# Side-chain swaps in a nanobody against ribonuclease P protein

The target was the ribonuclease P protein component: MKNFDKFSTNEEFSSVYKVGKKWHCEGVIIFYLNSYEKKIAVVASKKVGKAVVRNRSKRILRALFAKFERYLQDGKYIFVAKNEITELSFSRLEKNLKWGLKKLECFK

The starting nanobody, numbered sequentially along its chain: QVQLQESGGGLVQAGGSLRLSCAASGTLSNLIEMGWYRQAPGKEREFVAAIDSSGSTDYADSVKGRFTISRDNAKNTVYLQMNSLKPEDTAVYYCAVLLFGRDPSDAYYYWGQGTQVTVSS

The predicted pose of the binder on its target:
């Protein structure tokens, strides 16, 4: 069972986008808002491609989040897939996310 | 919908400066970020800088320390101050607005028409 819950409302998304910290890396944008809540969302830009490609990109980001989640601080996380994500290997995307999460000081 | 109008591009010598502006018209209620991307001939469009409504910023490594993004919230305008320009900065610069959709797991880019920046050596 995951330790993090889904976002429920557009207002929750908006609050993280408005005041959260952000990091742009190849293939993904990371947003983080410090909170006692533990929430995760994956988002895909329509430019990533057709629905099948976008859904695959979201699944990859969820899998990567699951690898990190027990080491992460509480808070609200949003991963936004960018169009170049389809050209990245899983290991490269994992490396990018780990670096970005480190730079955002998200590791316990 | 959102309409974006860039200005401030041009020709400049290496080491010089330019300031780009982008005015956004329309409602930005679903805003993820505003920012700048660039595309050089034969290359993919790449991220340059982004800013949110709180003033928090992010930059591509290639421009850190040389470019500064800022925003005038009252005018819904973003600026890119580009200092210490290099020939490698030559590109079409696009203002970008990223909004989340009615399904917030989807996001949409809106682009300006682009403004050419040419840095001569």
């Amino acid at each position: 069972m995951k330790n993090f819950d889904k976002f429920s409302t557009n207002e929750e998304f908006s609050s993280v986008y408005k005041v959260g910290k952000k990091w742009h890396c190849e293939g993904v944008i990371i947003f983080y808002l410090n909170s006692y809540e533990k929430k995760i969302a994956v988002v895909a830009s329509k430019k990533v491609g057709k629905a099948v490609v976008r859904n695959r990109s979201k699944r990859i980001l969820r899998a990567l989040f699951a690898k990190f989640e027990r080491y992460l601080q509480d808070g609200k996380y949003i991963f936004v897939a960018k169009n170049e994500i389809t050209e990245l290997s899983f290991s490269r995307l994992e490396k990018n996310l780990k670096w970005g999460l480190k730079k955002l000081e998200c590791f316990k | 919908q959102v309409q974006l109008q860039e200005s401030g591009g041009g020709l400049v010598q290496a080491g010089g400066s330019l300031r780009l502006s982008c005015a956004a018209s329309g409602t930005l209620s679903n805003l993820i970020e505003m920012g700048w991307y660039r595309q050089a001939p034969g290359k993919e469009r790449e991220f340059v800088a982004a800013i949110d409504s709180s003033g928090s910023t992010d930059y591509a490594d290639s421009v850190k320390g040389r470019f500064t993004i800022s925003r005038d919230n009252a005018k819904n305008t973003v600026y890119l101050q580009m200092n210490s320009l290099k020939p490698e900065d030559t590109a079409v610069y696009y203002c970008a607005v990223l909004l989340f959709g009615r399904d917030p797991s989807d996001a949409y880019y809106y682009w300006g028409q682009g403004t050419q920046v040419t840095v001569s050596s």

All structures and binding outcomes here came from computational prediction, and none was measured.

## 1. D58N

The first swap replaced an acid in CDR2 with its neutral amide. The starting design had no reliable modelled pose, so the contacts of D58 were unknown.

The variant was a better predicted binder and became the parent, the design on which further swaps were made. N58 rested against target strand residues K22 and H24. Asparagine can donate hydrogen bonds as well as accept them, which may have suited this strand.

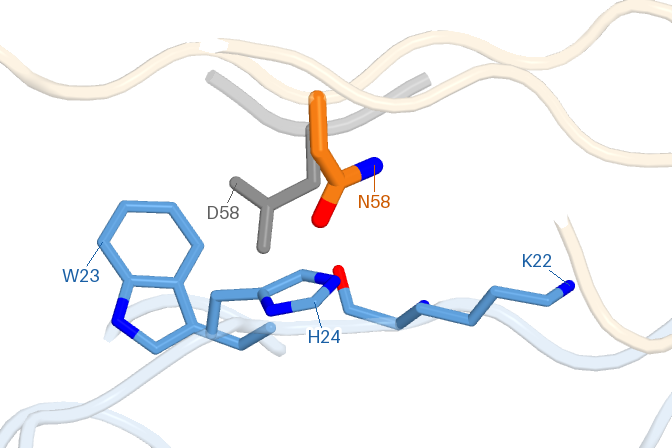
D58N beside target K22, W23 and H24, with the old side chain in gray, the new one in orange and target residues in blue. Only one of the repeated predictions is pictured each time, with dashes for its possible hydrogen bonds; the text goes by what most predictions agree on, which may be fewer bonds.

## 2. P104T

In the parent, CDR3 residue P104 lay against N10 and F13 on a target helix, and its backbone hydrogen-bonded to target Y17.

Threonine made a far poorer predicted binder, with no dependable pose, and was dropped. Proline's ring restricts the backbone while offering a compact nonpolar surface, so the swap probably cost both loop shape and fit.

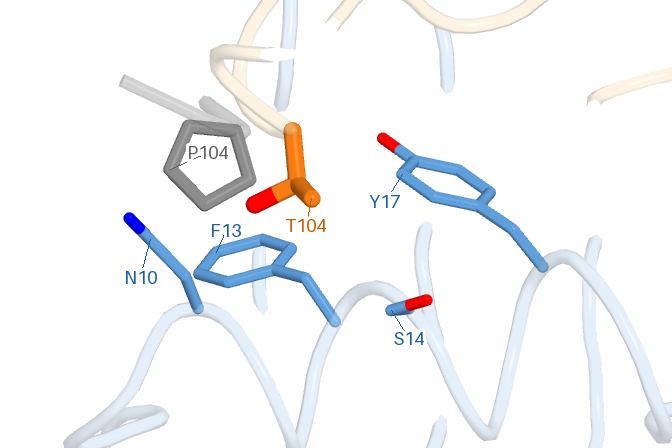
P104T with target N10, F13, S14 and Y17.

## 3. S105Q

This swap lengthened a small polar side chain in CDR3. S105 only grazed target F13, V43, A44 and K58.

The variant was an equally good predicted binder, more or less, and the parent kept its serine. Q105 packed against target F13, but the closer contact brought no evident benefit.

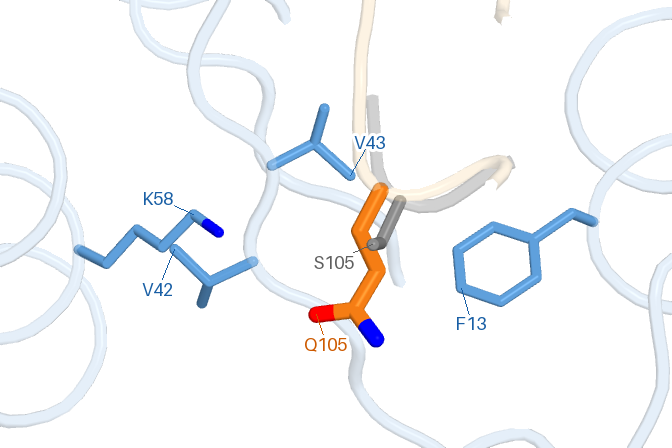
S105Q with target F13, V42, V43 and K58.

## 4. A107Y

A large aromatic ring replaced the methyl group of A107, a CDR3 residue whose backbone hydrogen-bonded to that of target K46.

The result was a poorer predicted binder that could not be placed with confidence, so alanine stayed. Backbone pairing holds two chains close together, and there may have been little room for a larger side chain.

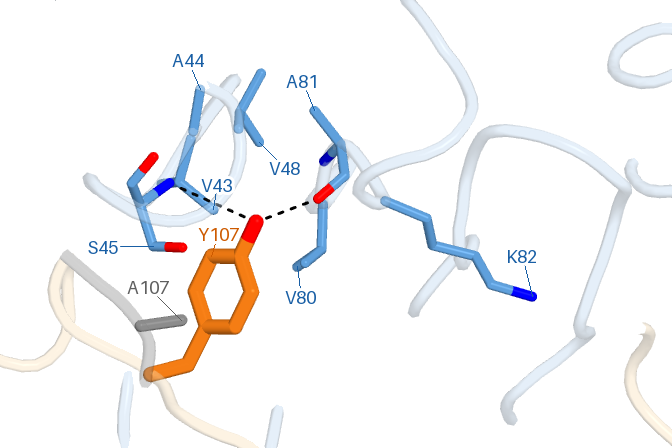
A107Y with target V43, A44, S45, V48 and K82.

## 5. S53W

S53 in CDR2 made only glancing contact with target K18. The variant put tryptophan, the bulkiest side chain, in its place.

It was a poorer predicted binder and was set aside. With no reliable pose the cause was uncertain, though the ring may have crowded the target helix or the nanobody's own loop. A light contact did not necessarily mean spare room.

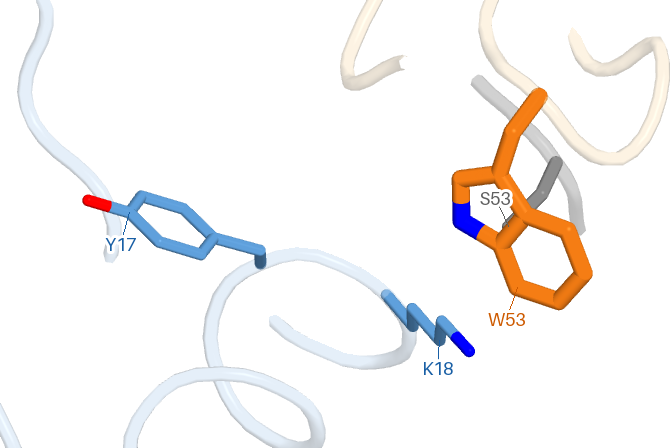
S53W with target Y17 and K18.

## 6. A107E

Glutamate was tried next at binder A107, where the main chain paired with that of target K46.

This variant was a far poorer predicted binder, lacked a trustworthy pose and was discarded. An acid might seem a natural partner for a lysine-rich target, but the contact here ran through the backbone. Like tyrosine, glutamate was probably too large, and burying its charge could have added a further cost.

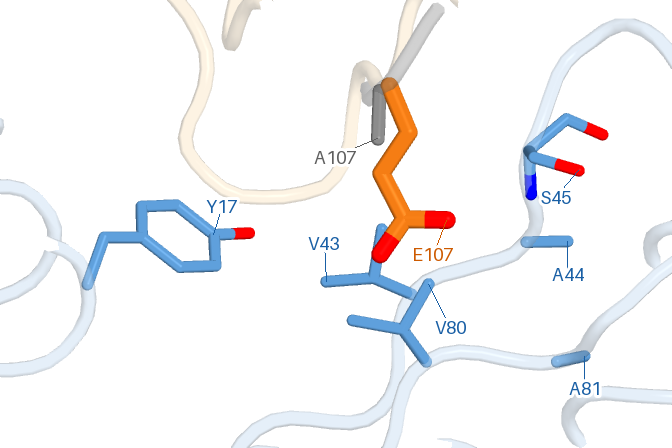
A107E laid onto the parent's pose, with target V43, A44, S45 and V80.

## 7. Y109Q

This swap exchanged a CDR3 aromatic for a flexible amide. Y109 brushed target H24, I29, S45, K47 and K82.

Glutamine gave a poorer predicted binder whose placement was uncertain, and tyrosine was retained. Such light contacts did not clearly explain the loss, although a broad ring may have filled the space among them or supported its own loop.

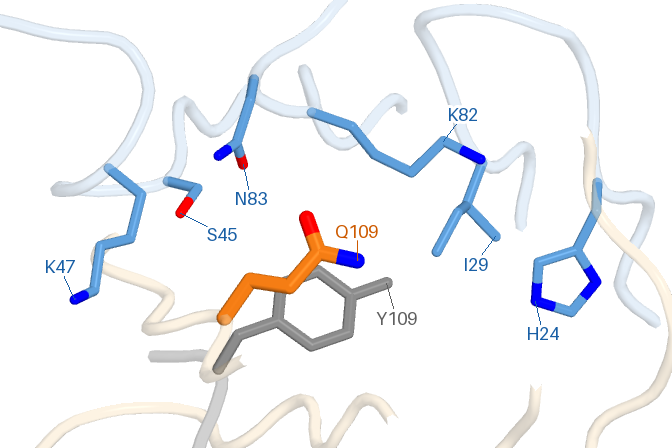
Y109Q with target H24, I29, S45, K47 and K82.

## 8. D106F

In CDR3, D106 packed against target K46 and formed a salt bridge with it. Phenylalanine removed the charge and added a ring.

Despite giving up the salt bridge, the variant was a better predicted binder, and D58N/D106F became the parent. F106 still lay against target K46 and also reached target R54. Lysine and arginine have long carbon stems and positive tips, both of which can sit well against an aromatic face. That packing plausibly outweighed the ion pair.

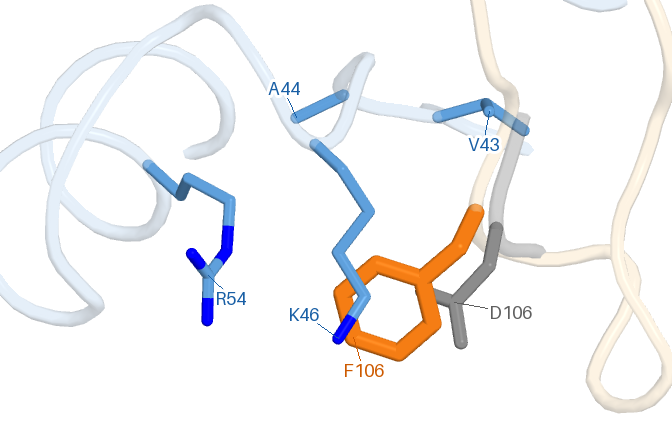
D106F with target V43, A44, K46 and R54.

## 9. S54D

Binder S54, in CDR2, hydrogen-bonded to the backbone of target K18. The swap placed an acid there.

A far poorer predicted binder resulted, with no convincing pose, and the parent stood. Serine's hydroxyl can donate a hydrogen bond to a backbone carbonyl, whereas charged aspartate cannot. If that was its role, the nearby lysine charge was no substitute.

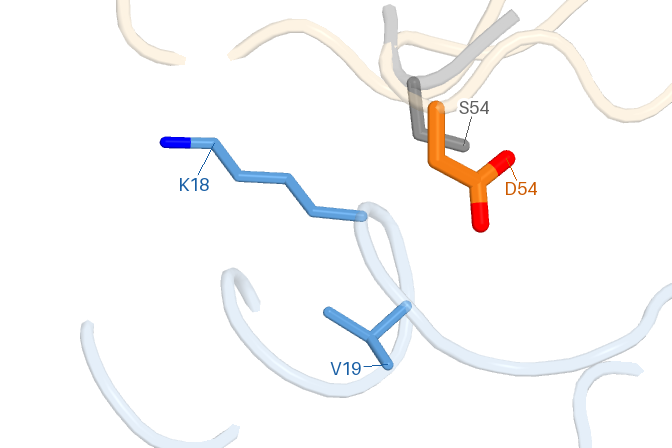
S54D with target K18 and V19.

## 10. P104I

Isoleucine offered a nonpolar replacement for binder P104, which still packed on target N10 and F13 and made a backbone hydrogen bond to target Y17.

It too gave a far poorer predicted binder without a reliable pose, and was rejected. Hydrophobicity alone was apparently not enough. Isoleucine and threonine both branch close to the backbone, and neither reproduces proline's ring.

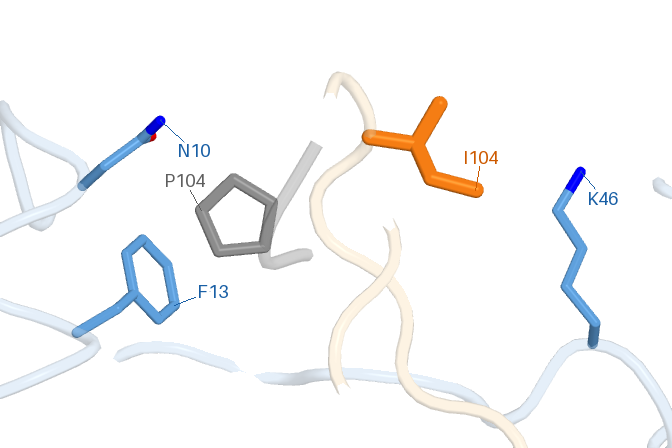
P104I laid onto the parent's pose, with target N10, F13 and K46.

## 11. D52Q

D52 in CDR2 sat against target K22 and formed a salt bridge with it. Glutamine made the side chain longer and neutral.

The variant was a far poorer predicted binder and was not kept. Q52 still packed on target K22 and hydrogen-bonded to the backbone of target Y17 and G20. Binder E33 took over the salt bridge, and binder S105 gained hydrogen bonds to target A44 and K58, while binder P104 lost its bond to target Y17. The new bonds apparently could not replace a short acid positioned at the lysine.

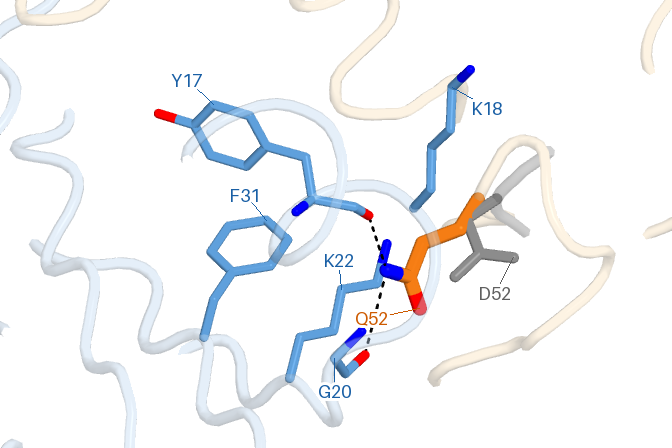
D52Q with target Y17, K18, G20 and K22.

## 12. E33Y

The CDR1 residue E33 hydrogen-bonded to target H24. This variant replaced it with tyrosine.

Compared with the parent, it was a far poorer predicted binder, and no pose could be trusted. Glutamate stayed. Tyrosine can also form hydrogen bonds, but its rigid ring probably put the hydroxyl in the wrong place, and it removed a negative charge from a basic neighborhood.

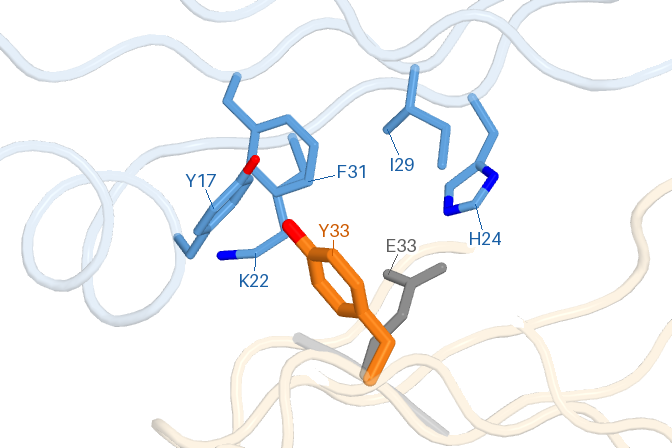
E33Y laid onto the parent's pose, with target Y17, K22, H24 and F31.

## 13. Y108R

Y108 in CDR3 leaned against target K46. Arginine exchanged its ring for a positive charge.

This made a far poorer predicted binder with no settled pose, so the swap was abandoned. It probably traded favorable packing of a ring on lysine for repulsion between like charges.

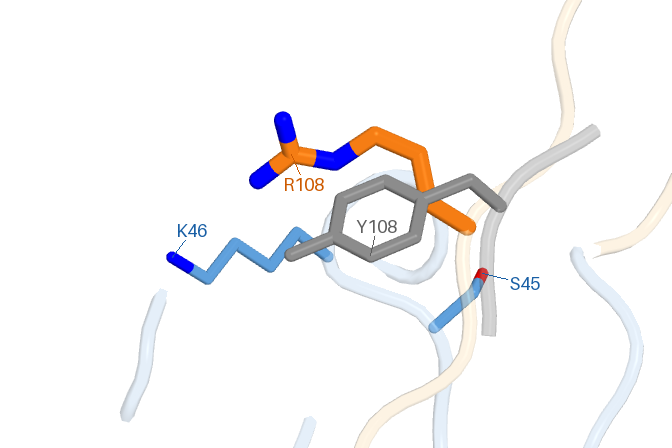
Y108R with target S45 and K46.

## 14. D52S

Binder D52, the salt-bridge partner of target K22, was this time changed to a small neutral residue.

Serine yielded a poorer predicted binder, and aspartate remained. S52 only skimmed target K18 and K22. Binder E33 again picked up the salt bridge, and binder S105 paired with the backbone of target A44. However, binder N58 lost a hydrogen bond to the target K22 backbone, and binder P104 lost its bond to target Y17. With both longer and shorter neutral residues faring worse, the charge at position 52 seemed important.

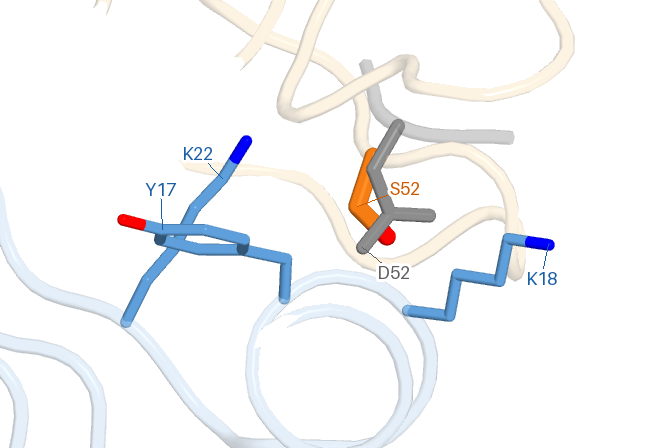
D52S with target Y17, K18 and K22.

## 15. F100M

F100 in CDR3 packed against target helix residues S14 and Y17. Methionine kept the position nonpolar but made it flexible.

The variant was a better predicted binder and became the new parent. M100 contacted target N10, F13 and Y17, suggesting that an unbranched chain followed the helix surface more easily than a rigid ring.

Other contacts shifted too. Binder Y37 gained a hydrogen bond to target K82, and binder S105 paired with the target A44 backbone. Meanwhile, binder P104 lost its bond to target Y17, binder F106 left target R54, and binder R45 came close to the like charge of target K47. The gain may therefore have reflected the overall fit.

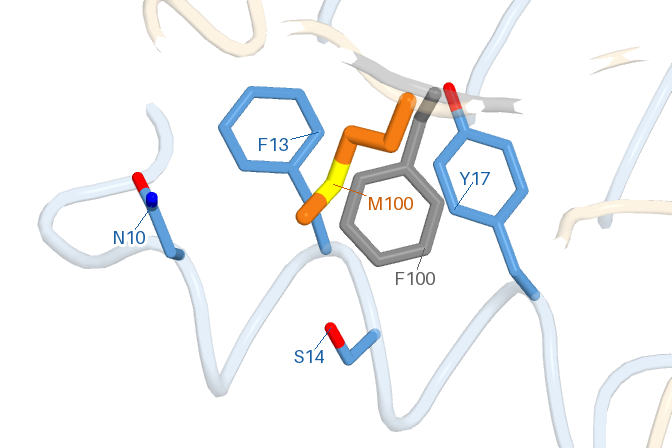
F100M with target N10, F13, S14 and Y17.

## 16. P104T

Threonine was tested again, now in the parent carrying M100 and F106. Here binder P104 packed against target N10 and F13.

Once more, the variant was a far poorer predicted binder, and proline was kept. T104 preserved that packing and added a hydrogen bond to target N10, and binder R45 moved away from target K47. Farther along the loop, however, binder Y109 lost its backbone pairing with target K46, and binder Y110 lost its packing on target V48. These losses supported the inference that proline shaped the whole loop.

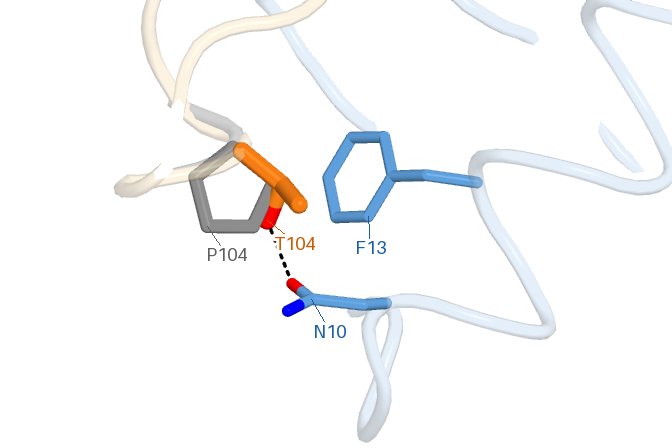
P104T with target N10 and F13.

## What the predictions favored

The best design carried D58N/F100M/D106F. It was a far better predicted binder than the start, though its modelled interface was only moderately confident.

Its sequence was: QVQLQESGGGLVQAGGSLRLSCAASGTLSNLIEMGWYRQAPGKEREFVAAIDSSGSTNYADSVKGRFTISRDNAKNTVYLQMNSLKPEDTAVYYCAVLLMGRDPSFAYYYWGQGTQVTVSS

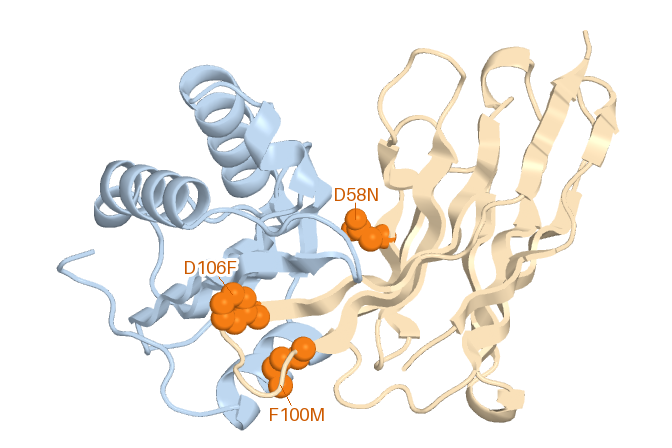
The whole final complex, with the target in pale blue, the binder in pale orange and side chains that differ from the start as orange spheres.

CDR3 carried much of the modelled interface. Against the target helix bearing N10, F13 and Y17, the predictions favored flexible, nonpolar methionine at binder position 100 and proline at 104. Binder S105, A107 and Y109 paired through their backbones with the target strand at A44 and K46, with a small side chain preferred at 107 and tyrosine over glutamine at 109. Target K46 was best served by aromatic rings at binder positions 106 and 108.

At the other loops, the predictions favored acids at binder 52 and 33, facing target K22 and H24, and serine at 54 for the target K18 backbone. Asparagine was preferred to aspartate at 58, although it had no notable contact in the final model. Binder I32, F47, Y110 and W111 added packing but were never varied. Also untested were the like-charge pairs of binder E44 with target E87 and binder R45 with target K47.

The predictions argued against bulk at binder 53 and 107, a positive charge at 108, neutralizing D52 and replacing P104. Although the target was rich in lysine, they also disfavored new acids at 54 and 107, where the binder met the target's backbone.